Engineer: The target is the UPF0033 domain-containing protein from Syntrophobacteraceae.

Target sequence: MQADKKLDLCGVLAPYCLLMCKSELAYMEPEAILEVHLRDPQTIEDLLTILDRSGETVLAQLQGEDHTCLWILKGKSKRPHAAASPGM

Starting nanobody, numbered sequentially along the chain: QVQLVESGGGLVQAGGSLRLSCAASGRTLSRAVMGWFRQAPGKERESVAAIDWGGDLIHYADSVKGRFTISRDNSKNTVYLQMNSLKPEDTAVYYCAAALLLGESDTRPEFYWGQGTQVTVSS

This is the structural model for those sequences.
Amino acid sequence: MQADKKLDLCGVLAPYCLLMCKSELAYMEPEAILEVHLRDPQTIEDLLTILDRSGETVLAQLQGEDHTCLWILKGKSKRPHAAASPGM
Amino acid sequence: QVQLVESGGGLVQAGGSLRLSCAASGRTLSRAVMGWFRQAPGKERESVAAIDWGGDLIHYADSVKGRFTISRDNSKNTVYLQMNSLKPEDTAVYYCAAALLLGESDTRPEFYWGQGTQVTVSS
């Protein structure tokens, strides 16, 4: 499956995984696809719960031997973006 | 390439307050997730609080929710932890941490740790 952005979070600690994933989705265009790689099963469960509540759709989940890939479709975001965020 | 320096630790009585600061140097931390971990004697390091670049996405450990507040000042590349209503069980070394993508084409974040600052809460 083609994605607009890829995040490899396999080496990133749990709360940072969730925040990085959500932060990336917040700055993506609606209907863009994020490919996320995750290793920790608890983080995957937590992320799926959060995505369900925020209106993002998990298009696919592929579970390999050493990690899981998720493809996440960004929905219409109602989350405010910080207006004073510097570019980067 | 990124250095994190904590300050603000110390000894305080139960019920008191402390404010930790973590200044980052070496590069701009845009798009970073930053926050605090702590490790008490004989225990595993645990996440305390984390905040994204924009300041809109925040996570707290249940044990500190309502007592600790994380914030950041991006103009100073600094994250803060305001710790109120401190308890003896908050005694630990507090570590600043950051996770960020170094380049726009990079897909794997780099993770950085500070050296830690001691917080001791006496009863």
């Amino acid at each position: 499956m083609q994605a607009d952005k890829k995040l490899d979070l396999c080496g990133v600690l749990a709360p940072y995984c969730l925040l990085m994933c959500k932060s990336e989705l917040a700055y993506m265009e609606p209907e863009a696809i994020l490919e996320v790689h995750l290793r920790d099963p608890q983080t995957i469960e937590d992320l799926l719960t959060i995505l369900d509540r925020s209106g993002e759709t998990v298009l696919a989940q592929l579970q390999g031997e050493d990690h899981t890939c998720l493809w996440i479709l960004k929905g219409k975001s109602k989350r405010p973006h910080a207006a004073a965020s510097p570019g980067m | 390439q990124v250095q994190l320096v904590e300050s603000g630790g110390g000894l305080v009585q139960a019920g008191g307050s402390l404010r930790l600061s973590c200044a980052a140097s070496g590069r701009t931390l845009s798009r970073a997730v930053m926050g605090w971990f702590r490790q008490a004697p004989g225990k595993e390091r645990e996440s305390v609080a984390a905040i994204d670049w924009g300041g809109d996405l925040i996570h707290y450990a249940d044990s500190v929710k309502g007592r600790f507040t994380i914030s950041r000042d991006n103009s100073k590349n600094t994250v803060y932890l305001q710790m109120n209503s401190l308890k003896p069980e908050d005694t630990a070394v507090y570590y600043c941490a950051a996770a960020l993508l170094l380049g726009e084409s990079d897909t794997r974040p780099e993770f950085y740790w500070g050296q830690g600052t001691q917080v001791t809460v006496s009863s």

Analyst: All structures and outcomes here come from prediction, and none has been measured.

Engineer: What does Ala50Ile + Ala97Trp + Thr107Asp do? Both alanines touch the target's Tyr16, while Thr107 in CDR3 rests on target Lys6 and forms a backbone hydrogen bond with Asp8.

Analyst: The predicted effect is strongly negative, and no reliable pose emerges. Larger side chains may crowd Tyr16, and aspartate may repel Asp8, but these causes can't be separated.

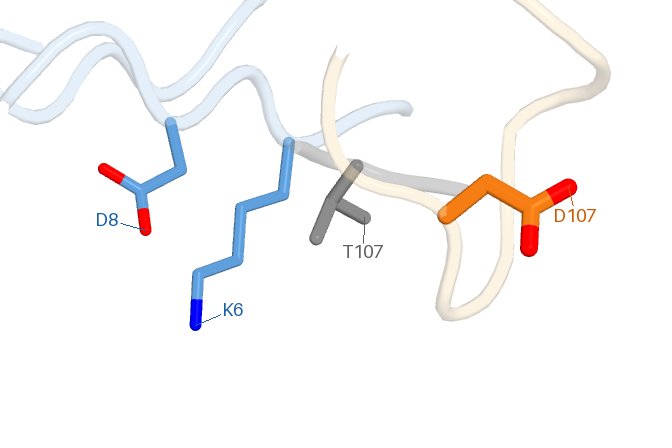
Thr107Asp beside target Lys6 and Asp8, with the old side chain gray, the new one orange and target residues blue. In every panel, a dashed line is a polar contact in that particular model; the text counts only contacts that most of the models share.

Engineer: And Arg31Lys + Arg108Pro + Pro109Tyr? Arg31 in CDR1 forms a salt bridge with target Glu24, and Arg108 with Asp8. Pro109 lies against target Leu9, Val12 and Met20.

Analyst: This variant is far less likely to bind, by the model, which cannot place it confidently. Removing a charge and shifting the proline could disrupt how CDR3 meets the target.

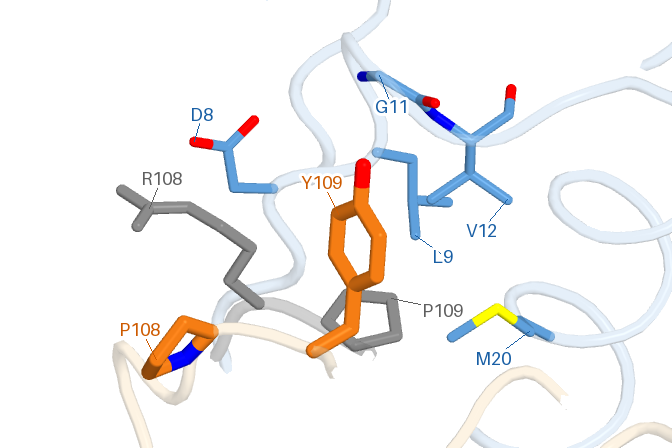
Pro109Tyr and Arg108Pro near target Asp8, Leu9, Val12 and Met20.

Engineer: How about Gly35Tyr + Ala50Tyr + Asp52Ser? Gly35's backbone hydrogen-bonds to target Tyr16, Ala50 touches the same residue, and Asp52 grazes target Leu19 and Ser23.

Analyst: It underperforms badly in silico, with no dependable pose. The added rings probably compete for the space Tyr16 occupies.

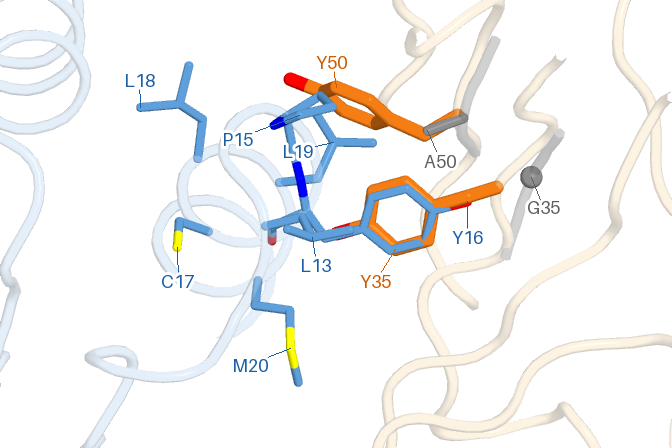
Ala50Tyr and Gly35Tyr, overlaid on the parent's pose, around target Pro15, Tyr16 and Leu19.

Engineer: Take Gly35Ile + Asp56Val + Phe111Asp. Gly35 bonds to target Tyr16, Asp56 in CDR2 bonds to the backbone of target Ala82, and Phe111 packs against target Leu13 and Tyr16.

Analyst: The predicted effect is negative. Ile35 touches target Pro15 and Tyr16 without the hydrogen bond, Val56 only brushes target Ala84, and Asp111 makes no lasting contact. The binder's Ala50 and Ala97 also lose Tyr16. Replacing an aromatic ring with a charge likely suits this nonpolar patch poorly.

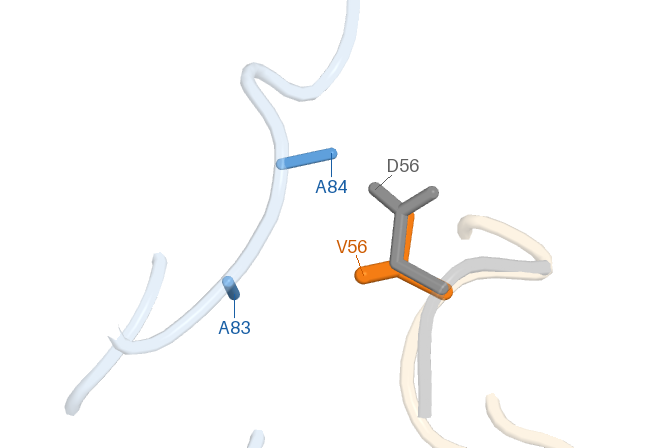
Asp56Val near target Ala83 and Ala84, with the old binder overlaid on the new pose.

Engineer: What about Leu57Met alone? That CDR2 leucine sits against target Lys22 and Ser23.

Analyst: The predicted effect is neutral, so the parent sequence stays. Met57 keeps Lys22 and lets go of Ser23, suggesting that either hydrophobic side chain serves here.

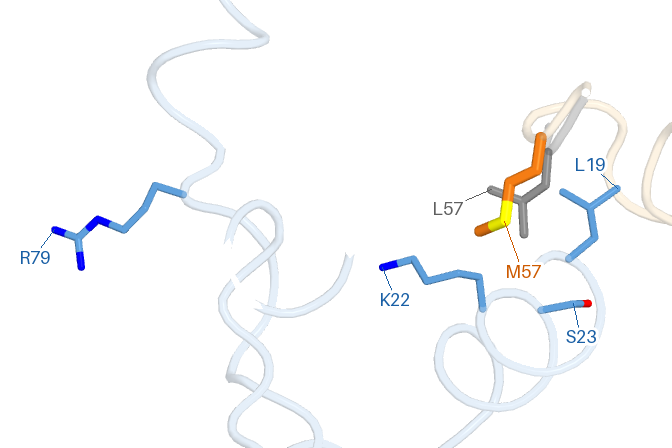
Leu57Met beside target Leu19, Lys22 and Ser23.

Engineer: And Val33Ile + Ala97Ser? Val33 in CDR1 contacts target Tyr16, Leu19 and Met20, and Ala97 touches Tyr16.

Analyst: It is about as likely to bind, by the model, and isn't kept. Ile33 holds the same partners and Ser97 adds a hydrogen bond to Tyr16, while the binder's Glu104 loses its bond to target Lys5. Gains and losses may cancel.

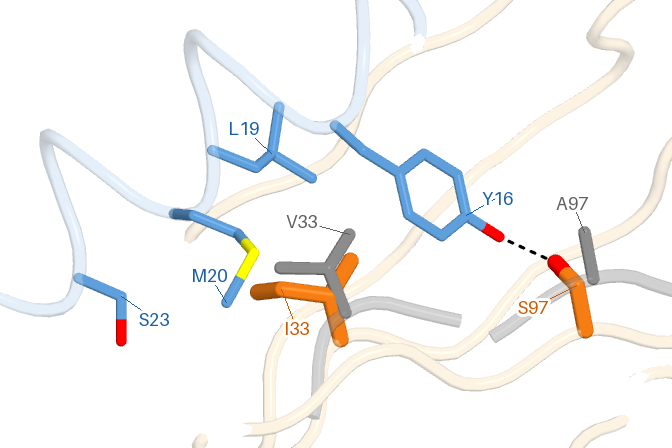
Val33Ile and Ala97Ser near target Tyr16, Leu19 and Met20.

Engineer: How does Ala99Leu + Arg108Lys fare? In CDR3, Ala99 hardly reaches target Tyr16 and Met20, and Arg108 pairs with Asp8.

Analyst: It outperforms in silico and becomes the parent sequence. Leu99 packs against both Tyr16 and Met20, plausibly filling a hydrophobic gap. Lys108 keeps the salt bridge and adds a hydrogen bond to the backbone of target Cys10. Either mutation could be responsible.

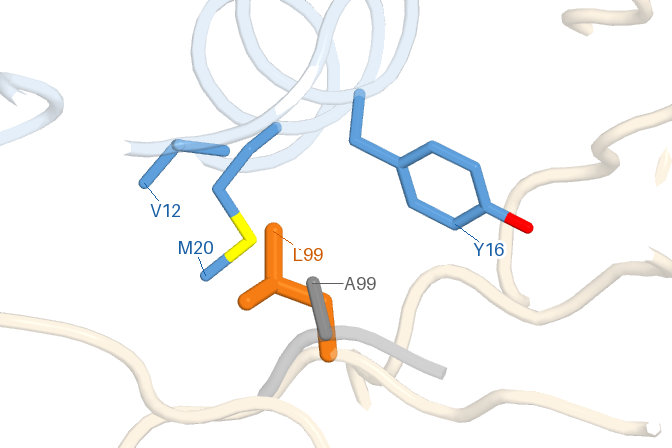
Ala99Leu beside target Val12, Tyr16 and Met20.

Engineer: Then Leu99Tyr + Thr107Lys? Leu99 has that packing on target Tyr16 and Met20, and Thr107 holds Lys6 and the Asp8 backbone.

Analyst: The variant is less likely to bind, by the model. Tyr99 adds target Val12 and a hydrogen bond to Leu13's backbone, but Lys107 loses the backbone pairing, and the binder's Phe111 leaves Tyr16. Those losses may outweigh the additions.

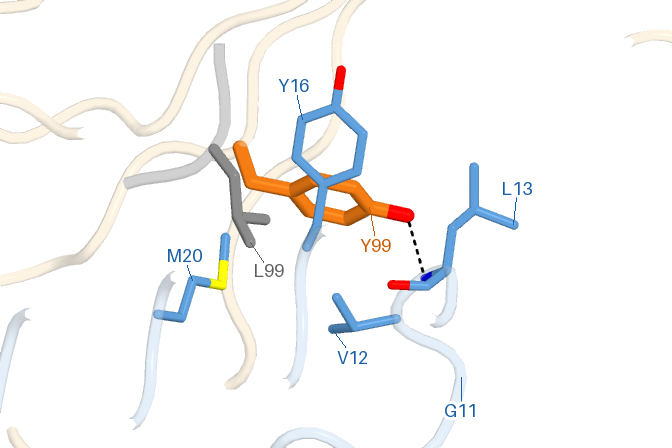
Leu99Tyr among target Val12, Leu13, Tyr16 and Met20.

Engineer: What happens with Gly54Ile + Asp56Ile + Pro109Tyr? The CDR2 residues have no regular target partner in this parent, while Pro109 touches target Leu7, Leu9 and Met20.

Analyst: The predicted effect is sharply negative, and the pose is unresolved. Pro109Tyr also appeared in an earlier variant that lost its pose, so the compact ring may matter, though the mutation is never isolated.

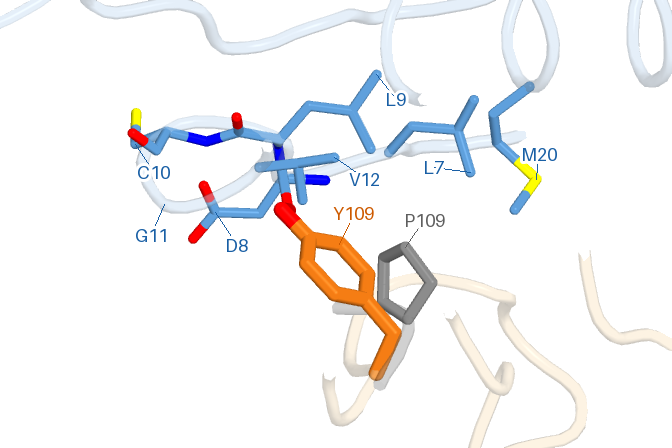
Pro109Tyr near target Leu7, Leu9 and Met20.

Engineer: And Arg31Ile + Leu57Gln + Leu99Met? Arg31 now lies on target Tyr27, near the like-charged Lys5. Leu57 touches target Lys22, and Leu99 touches Tyr16 and Met20.

Analyst: In silico it underperforms by a wide margin, without a trustworthy pose. Losing the arginine and making position 57 polar could both contribute.

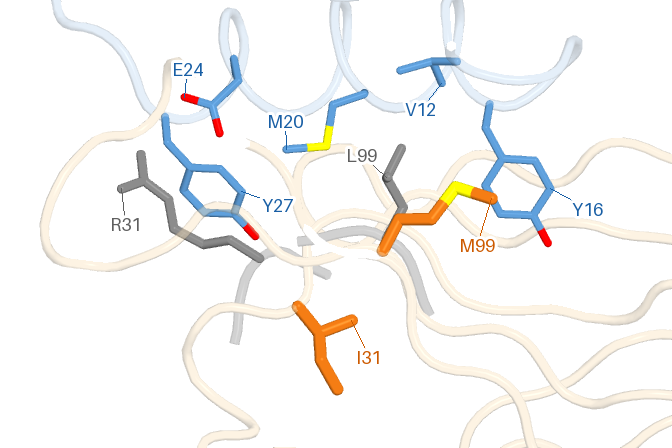
Leu99Met and Arg31Ile, overlaid on the parent's pose, near target Tyr16, Met20, Glu24 and Tyr27.

Engineer: Consider Arg31Asp + Leu99Met + Leu100Val. Arg31 and Leu99 start with those same contacts, and Leu100 skims target Met20.

Analyst: It is much less likely to bind, by the model. Asp31 drops out of contact, perhaps repelled by target Glu24. Met99 touches target Val12, Tyr16 and Met20, and Val100 still skims Met20. The binder's Leu101 and Pro109 both lose Met20, however, suggesting that CDR3 sits less well.

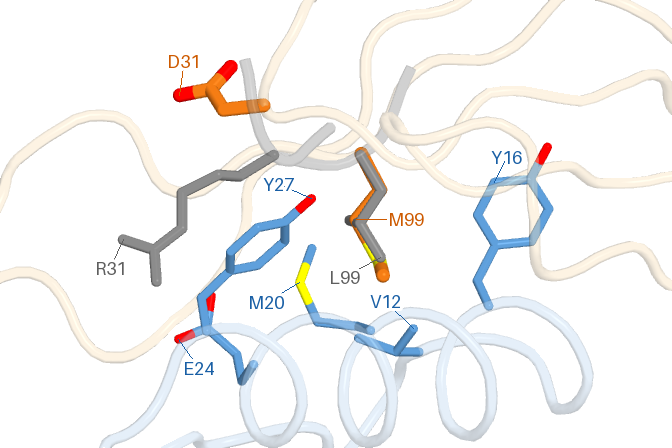
Leu99Met and Arg31Asp near target Val12, Tyr16, Met20, Glu24 and Tyr27.

Engineer: What of Gly35Arg + Leu101Arg? Gly35 has its backbone bond to target Tyr16, and Leu101 in CDR3 leans on Met20.

Analyst: A large negative effect is predicted, with no convincing pose. Both mutations put long, charged side chains against largely nonpolar surface, which is probably costly.

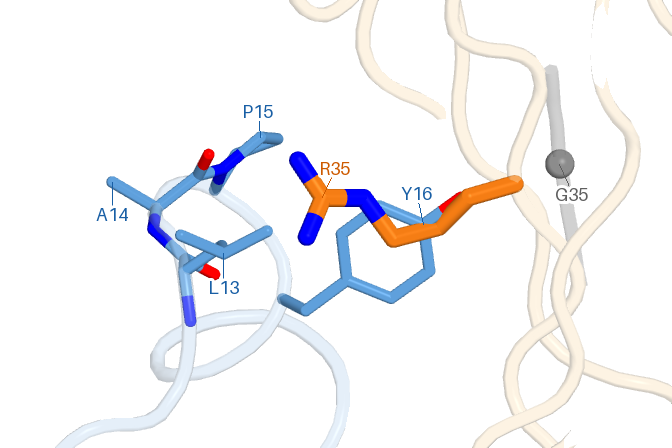
Gly35Arg, overlaid on the parent's pose, near target Leu13, Pro15 and Tyr16.

Engineer: And Trp53Tyr + Leu57Met + Ile58Thr, all in CDR2? Trp53 touches target Tyr27, Leu57 touches Lys22, and Ile58 has no steady partner.

Analyst: The predicted effect is positive, and all these mutations enter the parent sequence. Tyr53 lies along the target helix against Met20, Ser23, Glu24 and Tyr27, hydrogen-bonding to Ser23 and Glu24. Met57 moves to target Leu19, and Thr58 stays out of contact. Since Leu57Met was neutral earlier, tyrosine's mix of packing and polar bonding is the likeliest explanation, though unproven.

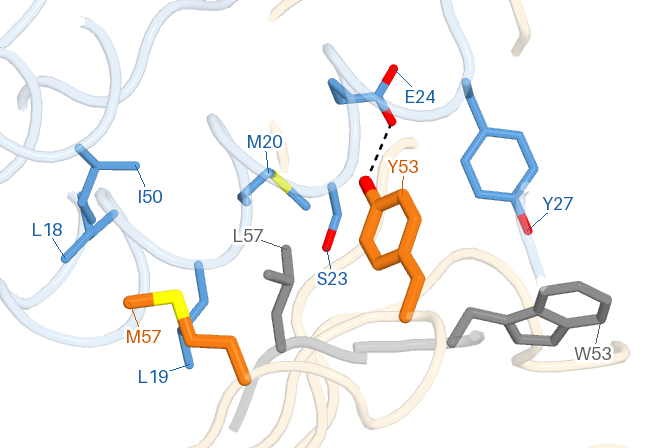
Trp53Tyr and Leu57Met near target Leu19, Met20, Ser23, Glu24 and Tyr27.

Engineer: How does Gly35Val + Tyr53His + Thr107Tyr compare? Gly35 now only grazes target Tyr16, Tyr53 has those helix contacts, and Thr107 holds Lys6 and Asp8.

Analyst: It underperforms heavily in silico. His53 keeps target Ser23 and Tyr27 and adds Ala26, but loses Met20 and Glu24. Tyr107 retains the backbone pairing. Val35 touches Tyr16 while the binder's Val33 and Leu99 lose it, so the central packing seems disturbed. New salt bridges to target Lys22 apparently don't compensate.

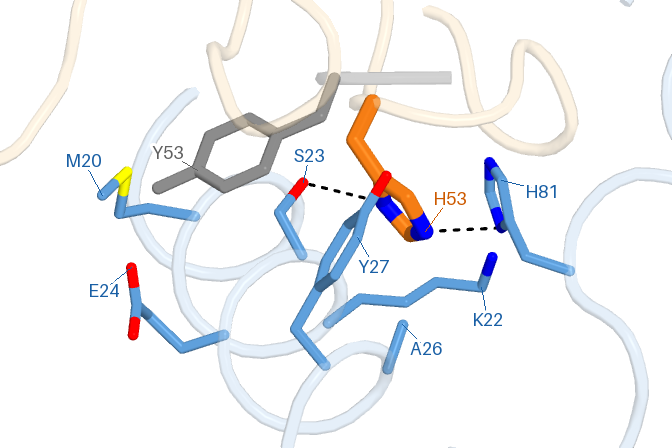
Tyr53His near target Met20, Ser23, Glu24, Ala26 and Tyr27.

Engineer: What about Ala50Leu by itself? The CDR2 alanine sits against target Tyr16.

Analyst: Binding becomes far less likely, by the model, and no firm pose remains. Here the cause is a single mutation. There seems to be little room beside Tyr16, which also fits the earlier variants with isoleucine or tyrosine at this position.

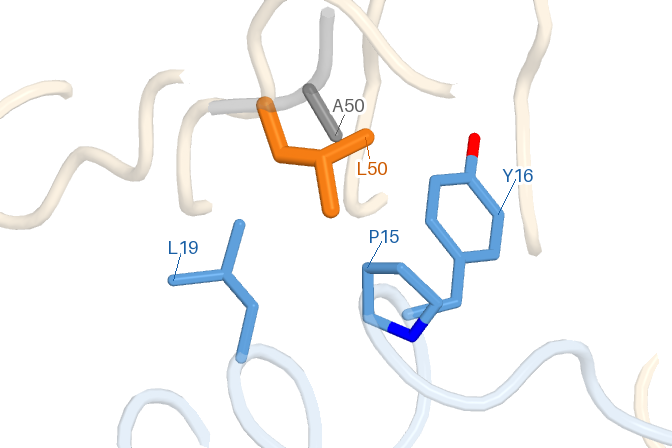
Ala50Leu beside target Pro15, Tyr16 and Leu19.

Engineer: And Thr107Gly? The threonine rests on target Lys6 and pairs with Asp8 through the backbone.

Analyst: This one outperforms in silico and becomes the parent sequence. Gly107 gives up Lys6 but keeps the backbone hydrogen bond. The contacts alone don't explain the gain; glycine's flexibility may let the loop settle more easily against the target strand.

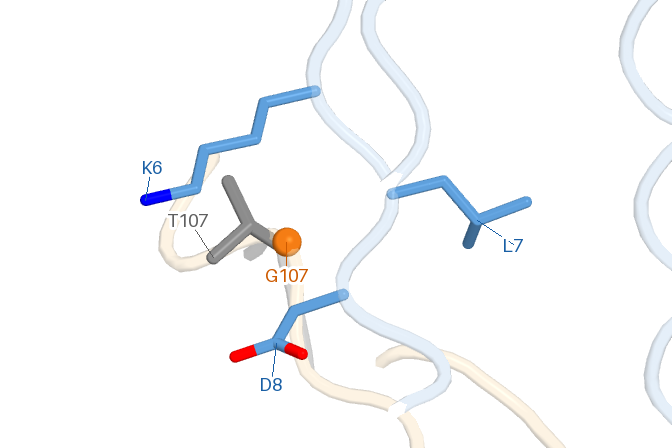
Thr107Gly beside target Lys6, Leu7 and Asp8.

Engineer: What does Tyr53Trp + Glu110Ser give? Tyr53 spans target Met20, Ser23, Glu24 and Tyr27, while Glu110 in CDR3 makes no consistent contact.

Analyst: The predicted effect is markedly negative. Trp53 touches target Ser23, Ala26 and Tyr27 but loses the hydrogen bonds and Met20, which the binder's Pro109 also leaves. That supports tyrosine at 53, although Ser110, still without a partner, might affect the loop indirectly.

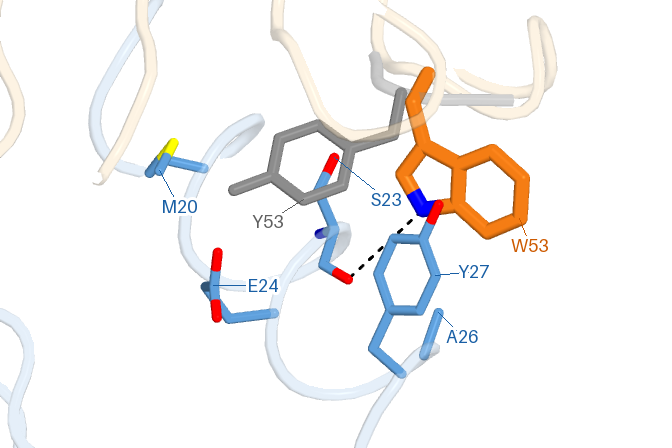
Tyr53Trp near target Met20, Ser23, Glu24, Ala26 and Tyr27.

Engineer: Which design comes out best overall?

Analyst: The one carrying Trp53Tyr + Leu57Met + Ile58Thr + Ala99Leu + Thr107Gly + Arg108Lys. It far outperforms the start in silico, with a confidently predicted interface.

Final sequence: QVQLVESGGGLVQAGGSLRLSCAASGRTLSRAVMGWFRQAPGKERESVAAIDYGGDMTHYADSVKGRFTISRDNSKNTVYLQMNSLKPEDTAVYYCAALLLLGESDGKPEFYWGQGTQVTVSS

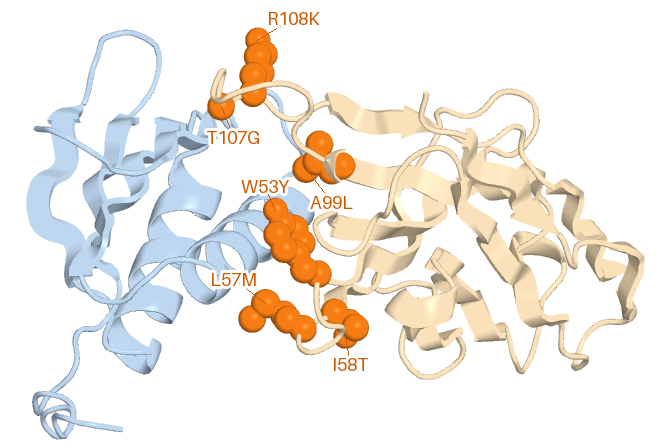
The final complex, with the target pale blue, the binder pale orange and side chains that differ from the start as orange spheres.

Engineer: So what does this target want from a binder?

Analyst: The predictions favor close hydrophobic packing around the target's helical Tyr16, Leu19 and Met20. The binder's Val33, Phe37, Ala50, Leu99 and Phe111 surround Tyr16, Met57 covers Leu19 and Lys22, and Pro109 meets Leu9 and Met20. Farther along the helix, they favor tyrosine at binder position 53, which both packs and hydrogen-bonds, and Arg31 paired with target Glu24. At target Asp8, the backbone bond from binder position 107 is worth preserving, and glycine does best there.

The clearest thing to avoid is bulk at binder position 50. Enlarging Gly35, replacing Arg31 or Pro109, and putting charges on the hydrophobic patch also accompany predicted losses, though only in combination with other mutations.